# Nanobody design against a bacterial HTH MarR-type domain-containing protein

Target sequence: MSEIDAHGRNGDRRDTGENAGQNAGTADDLLLSSQICFAVYSAAHAFNRIYKPLLDRIGLTYPQYLVLLLLWEQDGQTMKTLGQRLYLDSGTLTPLLKRLEAAGLVSRARDAQDERLMRISLTEAGASLREKATPFPHEIVCAAGRPAERLVALRDEILALRDSLHAAAAPDRGAA

Starting nanobody, numbered sequentially along the chain: EVQLVESGGGLVQAGGSLRLSCVASGIDISDDYLAWYRQPPGNERDWVATIGLGQIDYADSVKGRFTVSRDNAKNTLYLQMNSLEPEDTATYYCWDEDNLIWGQGTLVTVSS

This is the structural model for those sequences.
């Protein structure tokens, strides 16, 4: 878990009660949370193990592949839009895009309508790379060993969980 | 628990050298695309060097002065920094790009 500073902290939360021959009630919530966190963590590891050899064959890292997936869908997106869609901050995204540009796969240019925005476009080489990635989604489904419908349902549940956690961390929930 | 922990930072005079280490635990970083980044005080994070399957690349500002390497048996990434300049002052972070994991950083201060 990377974001302990999201103030899950409740330092004013005192350790009260306790010691009296403990019933399992409240401990179950803490144990369940750890198990869910571990399950998500270990599954992400397993995906990385499957993706790594595929991406090595075409010279990409995982986040570079995600950027290209978005550009193959719709070219010429701004860096702001890419960051929002990929949940990557500018500290991570800017150097990654510079390396893609140095590799000749994308180009970066100021947006014609708003020079504060950086537009990212595929080069011919970047566009052509799509054909080498075409088998990858099928390879992932095969490695997962589950029907595609079940994988879609799992993805949707994981995304819903993520969205709920993001909403819970928001500074204003409109309690007024 | 998966984490990357940098060490080896400190205060050094211009022209000096430092070797940074980044030790991974909870994950095997052999064959991963690994990188060093640095964040100068009050500035954005800048890429320094990348090492991955048969490829090593450096930012122009550090070419010839910095050397990245890895020791897979120790699950460790290194950055040898020579001929340090005050402009190299920054917090240095290691990055596992395949797993999207950052280290906590180690501060390097180069005094003139």
């Amino acid at each position: 878990m990377s974001e302990i500073d999201a103030h899950g902290r409740n330092g004013d939360r005192r350790d009260t009660g306790e010691n009296a021959g403990q019933n399992a009630g409240t401990a179950d919530d803490l144990l369940l949370s750890s198990q869910i966190c571990f399950a998500v963590y270990s599954a992400a590891h397993a995906f990385n193990r499957i993706y790594k050899p595929l991406l090595d064959r075409i010279g990409l890292t995982y986040p570079q592949y995600l950027v290209l997936l978005l550009l193959w869908e719709q070219d010429g997106q701004t860096m702001k839009t890419l960051g929002q869609r990929l949940y990557l901050d500018s500290g991570t995204l800017t150097p990654l895009l510079k390396r893609l540009e140095a590799a000749g796969l994308v180009s970066r240019a100021r947006d014609a309508q708003d020079e504060r925005l950086m537009r990212i476009s595929l080069t011919e080489a970047g566009a052509s790379l799509r054909e080498k990635a075409t088998p990858f989604p099928h390879e992932i489904v095969c490695a997962a060993g589950r029907p595609a419908e079940r994988l879609v349902a799992l993805r949707d549940e994981i995304l819903a969980l993520r969205d709920s956690l993001h909403a819970a961390a928001a500074p204003d929930r409109g309690a007024a | 628990e998966v984490q990357l922990v940098e060490s080896g930072g400190g205060l050094v005079q211009a022209g000096g050298s430092l070797r940074l280490s980044c030790v991974a635990s909870g994950i095997d970083i052999s064959d991963d695309y690994l990188a060093w980044y640095r964040q100068p005080p009050g500035n954005e994070r800048d890429w320094v060097a990348t090492i991955g399957l048969g490829q090593i690349d450096y930012a122009d500002s550090v070419k010839g002065r910095f050397t990245v390497s890895r020791d897979n048996a120790k699950n460790t990434l290194y950055l040898q920094m020579n001929s340090l300049e005050p402009e190299d002052t920054a917090t240095y972070y290691c990055w596992d790009e395949d797993n999207l994991i950052w280290g906590q950083g180690t501060l390097v201060t180069v005094s003139s």

All structures and binding effects here are computed estimates, not measurements.

## Trial 1: N99L

Bearing the N99L change in CDR3, the binder was predicted to bind more strongly. Asparagine had only grazed target N48, whereas leucine packed against N48 and R49 on a target helix, presumably covering the nonpolar parts of their side chains. Binder D28 also gained a backbone hydrogen bond to R49. This design became the template.

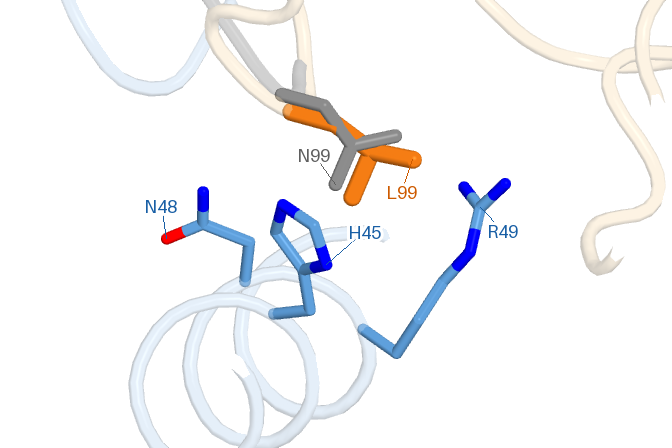
N99L beside target H45, N48 and R49, with the old side chain gray, the new one orange and target residues blue. Throughout, dashed lines are the polar contacts of just the one model drawn; the text goes by what most predictions agree on, which may be fewer bonds.

## Trial 2: I29Y+Y33N

Once I29Y+Y33N was introduced into CDR1, the modelled binding was much looser. Position 29 lost its marginal contact with target R49, while N33 still packed against target T61. Losing the aromatic ring at 33 may have mattered, but the changes were not tested separately. Neither was kept.

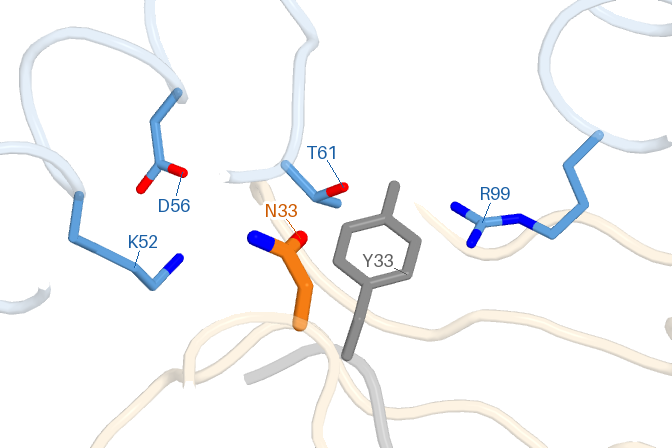
Y33N with target K52, D56, T61 and R99.

## Trial 3: Y33W

Binding-wise, the Y33W variant was predicted to be improved. Tyrosine had packed against target loop residue T61, and tryptophan held that contact while also reaching target R99. Its larger ring probably offered a good surface for the long arginine side chain. The change joined N99L in the template.

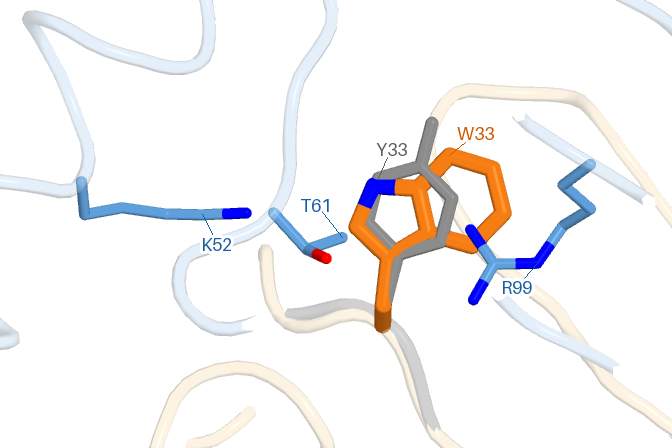
Y33W with target K52, T61 and R99.

## Trial 4: E97T

The E97T variant showed greatly reduced predicted binding. In CDR3, E97 had hydrogen-bonded to target T61, packed against T61, P63 and L96, and formed a salt bridge with R99. Threonine is shorter and uncharged, so it probably could not span these partners. The variant could not be placed reliably on the target, and E97 stayed.

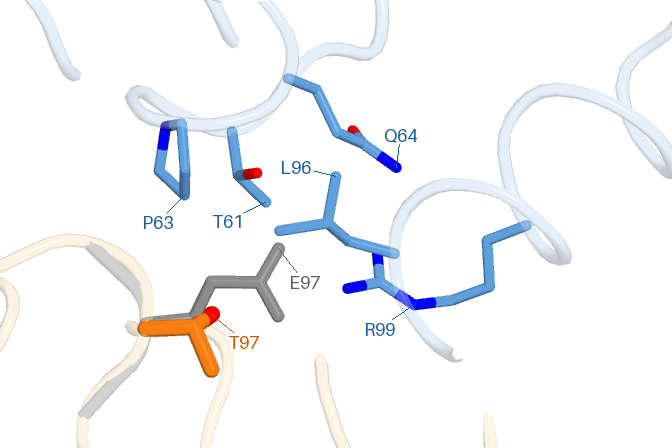
E97T laid onto the earlier design's pose, with target T61, P63, Q64, L96 and R99.

## Trial 5: Q55K+L99N

Bearing Q55K+L99N, the binder was expected to bind far less strongly. In CDR2, Q55 had only brushed target R99, and lysine made no lasting contact. Restoring asparagine at binder position 99 removed the packing against target N48 and R49. That loss agreed with trial 1, though the lysine may have contributed too. Both changes were dropped.

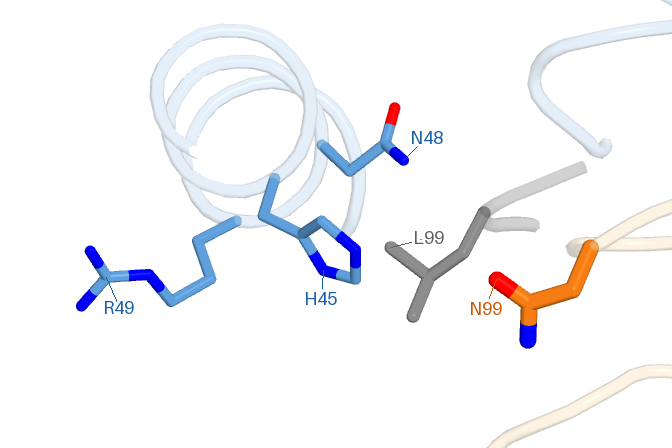
L99N with target H45, N48 and R49.

## Trial 6: E97Q+L100W

With E97Q+L100W in CDR3, the computed binding was far looser. Glutamine lost the salt bridge to target R99 and the hydrogen bond to T61. Tryptophan kept leucine's packing against target Y62 and P63 and added L66 and L88. The extra packing apparently could not replace the polar contacts, although the bulky ring may itself have been a liability. The template stood.

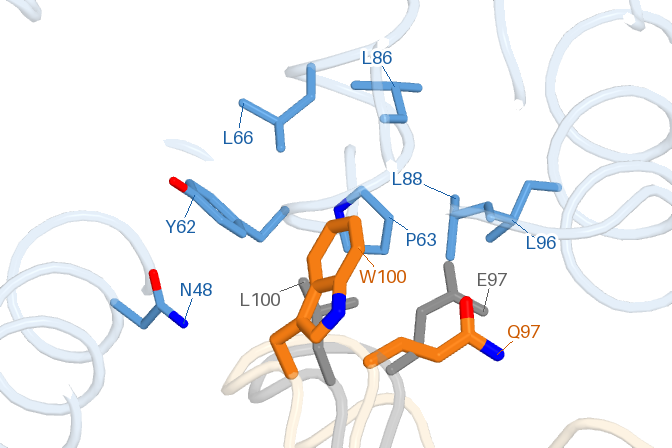
E97Q+L100W with target residues including Y62, P63, L66, L88 and L96.

## Trial 7: G54D

For binding, the G54D variant was predicted to be about unchanged. Neither glycine nor aspartate at this CDR2 position made a steady contact with the target, so the added charge seemed to have no partner. G54 was retained.

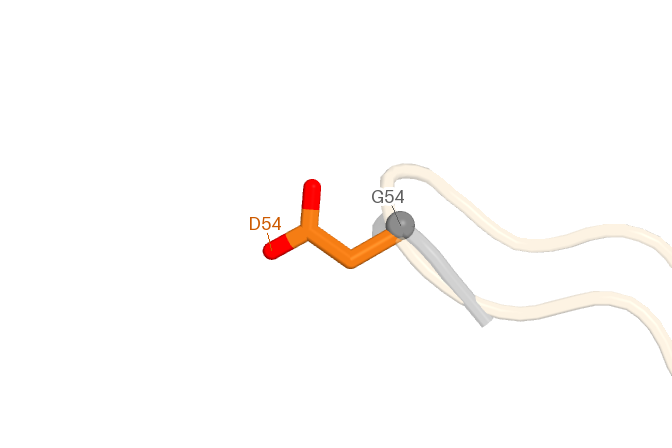
G54D, with no target residue close enough to be drawn.

## Trial 8: L53K+L100M

The L53K+L100M variant showed improved predicted binding. In CDR2, L53 had hardly reached target D56, whereas lysine formed a salt bridge with it, despite lying near the like charge of target K52. Flexible M100 kept the packing against target Y62 and P63 and extended to loop residue L88. Either change could have helped, and both entered the template.

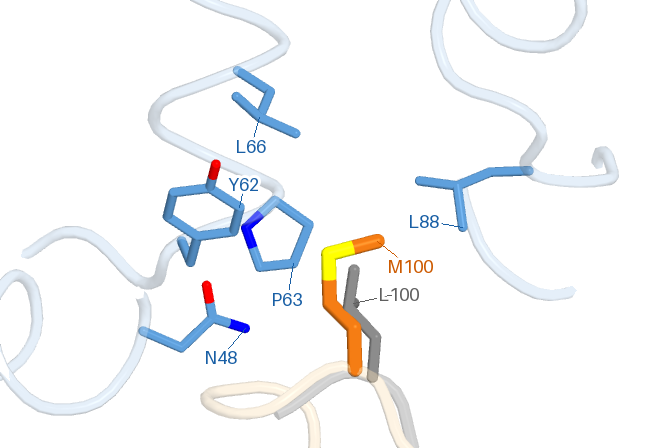
L100M with target N48, Y62, P63, L66 and L88.

## Trial 9: E97W

Bearing E97W, the binder was predicted to bind much less strongly. No dependable binding arrangement emerged. Tryptophan could not replace glutamate's salt bridge with target R99, and its ring may have been too bulky for the space beside T61, P63 and L96. It was discarded.

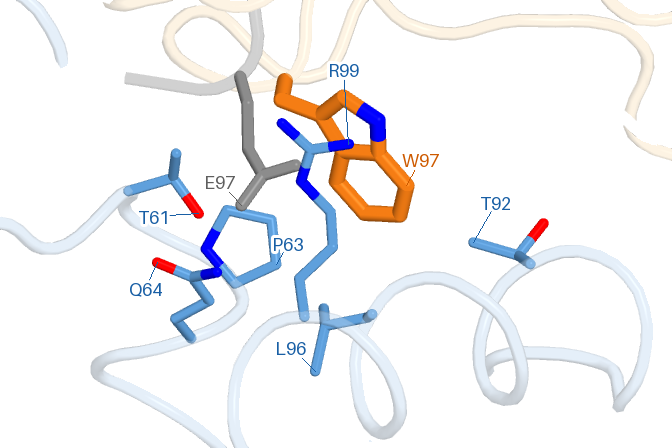
E97W with target T61, P63, Q64, T92, L96 and R99.

## Trial 10: D98K

Once D98K was introduced into CDR3, the modelled binding loosened sharply. Aspartate had formed a salt bridge with target K52 and a backbone hydrogen bond to N48. Lysine lost both but still lay against K52, likely replacing attraction with repulsion. Binder D28 and D31 also lost their backbone hydrogen bonds to the target. D98 stayed.

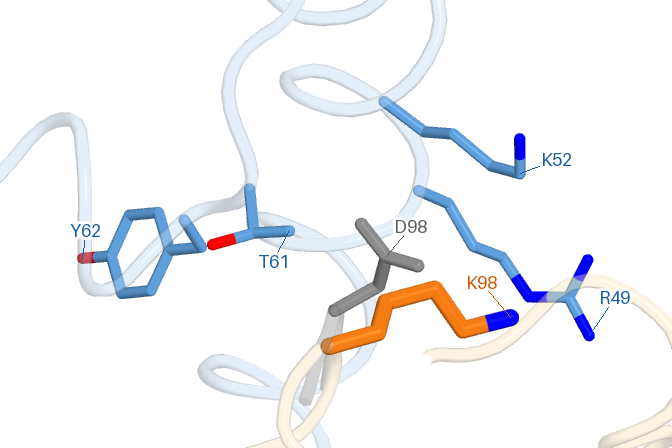
D98K with target R49, K52, T61 and Y62.

## Trial 11: W33Y

In terms of predicted binding, the W33Y variant was impaired. Tyrosine kept the contact with target T61 but no longer reached R99. This mirrored trial 3 and supported the value of the larger ring, so W33 remained.

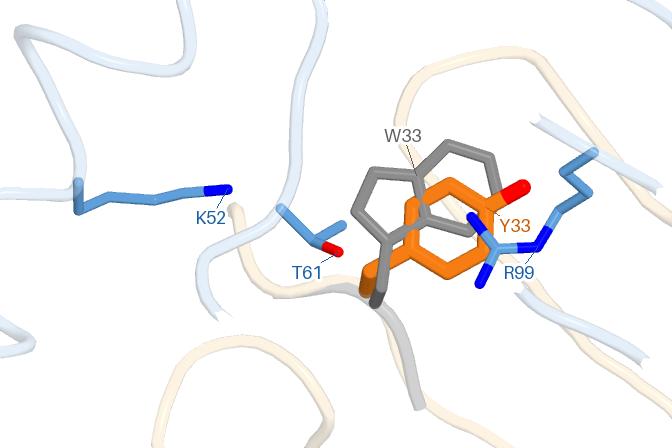
W33Y with target K52, T61 and R99.

## Trial 12: E97N

The E97N variant showed a large drop in computed binding. Its position on the target was uncertain. Asparagine can hydrogen-bond, but it lacks the length and negative charge that apparently let glutamate engage both target T61 and R99. The template kept E97.

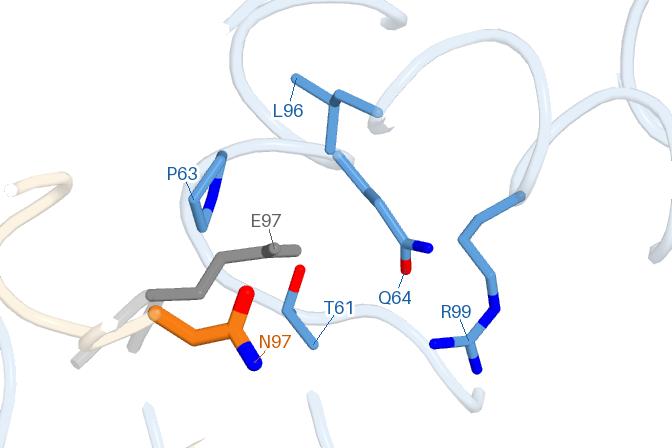
E97N with target T61, P63, Q64, L96 and R99.

## Trial 13: L99W

Bearing L99W, the binder was expected to bind less strongly. Leucine had packed against target R49 and made a backbone hydrogen bond to N48. Tryptophan packed against H45, N48 and R49 but lost that bond, and neighboring hydrogen bonds rearranged. The ring may have been too large to sit well on this helix, though the contacts did not settle the cause. L99 was retained.

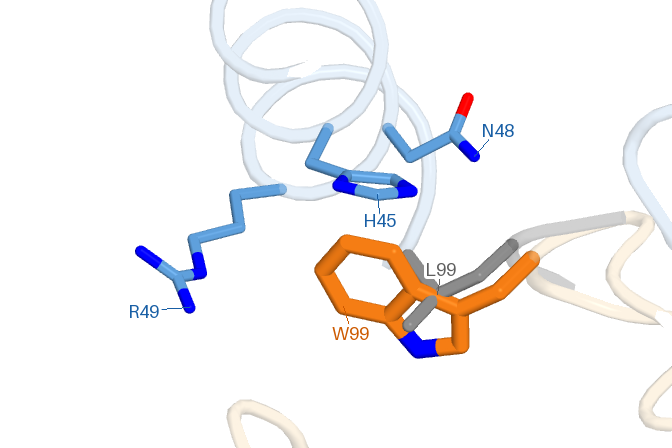
L99W with target H45, N48 and R49.

## Trial 14: K53V

With K53V in place, the binder was predicted to bind about as before. Valine gave up the salt bridge to target D56 but also removed the like charge near target K52, and the effects may have cancelled. This suggested that M100 had supplied more of the gain in trial 8. The template kept K53.

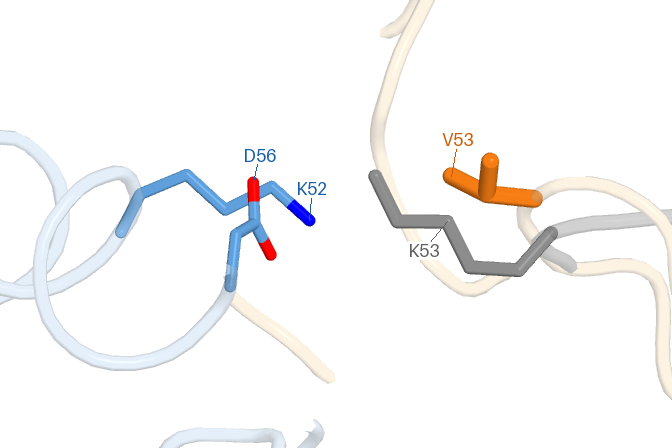
K53V with target K52 and D56.

## Trial 15: I27W

Binding-wise, the I27W variant was computed to be essentially unchanged. Both isoleucine and tryptophan at this CDR1 position only skimmed target R49, and nearby polar contacts shifted without apparent benefit. The change was not carried forward.

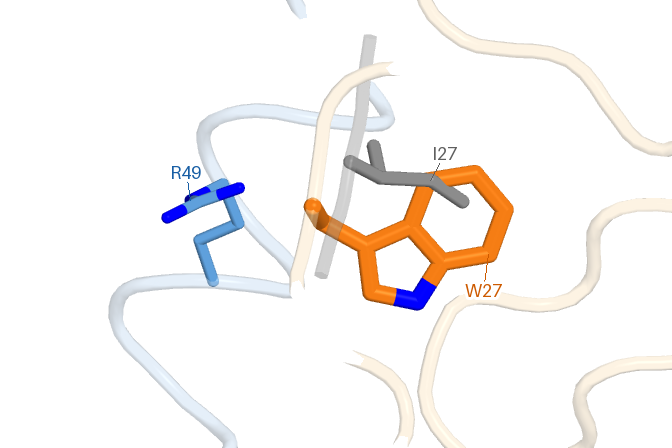
I27W with target R49.

## The final design

The best design was the template from trial 8, carrying Y33W+L53K+N99L+L100M. It was predicted to bind far better than the starting nanobody, with a confidently modelled interface.

Final sequence: EVQLVESGGGLVQAGGSLRLSCVASGIDISDDWLAWYRQPPGNERDWVATIGKGQIDYADSVKGRFTVSRDNAKNTLYLQMNSLEPEDTATYYCWDEDLMIWGQGTLVTVSS

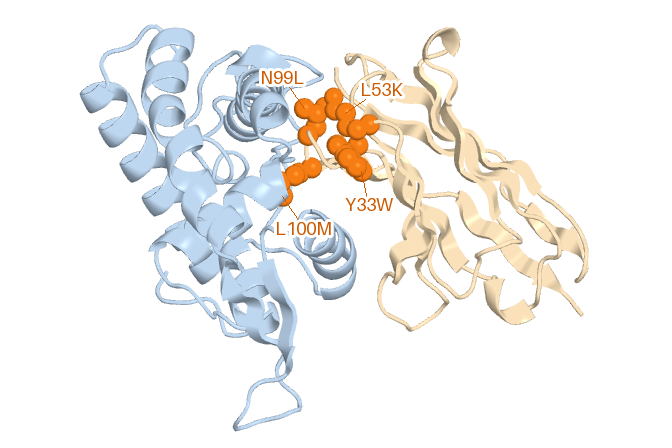
The final complex, with the target pale blue, the binder pale orange and side chains that differ from the start as orange spheres.

## What the target wants from a binder

The predictions favored two acidic anchors in CDR3: E97 against target T61 and R99, and D98 against target K52. Around them, they favored W33 lying on target T61 and R99, a medium-sized hydrophobic L99 against the N48/R49 helix, and M100 reaching target Y62, P63 and L88, although methionine was never tested alone. Binder framework residues Y37, W47 and W95 (the last at the base of CDR3) added aromatic packing at target T92 and P95, but were not varied. Binder positions 27, 53 and 54 tolerated the changes tried.

The predictions argued against removing the charge at binder position 97, reversing it at 98, shrinking the ring at 33, or placing asparagine or tryptophan at 99.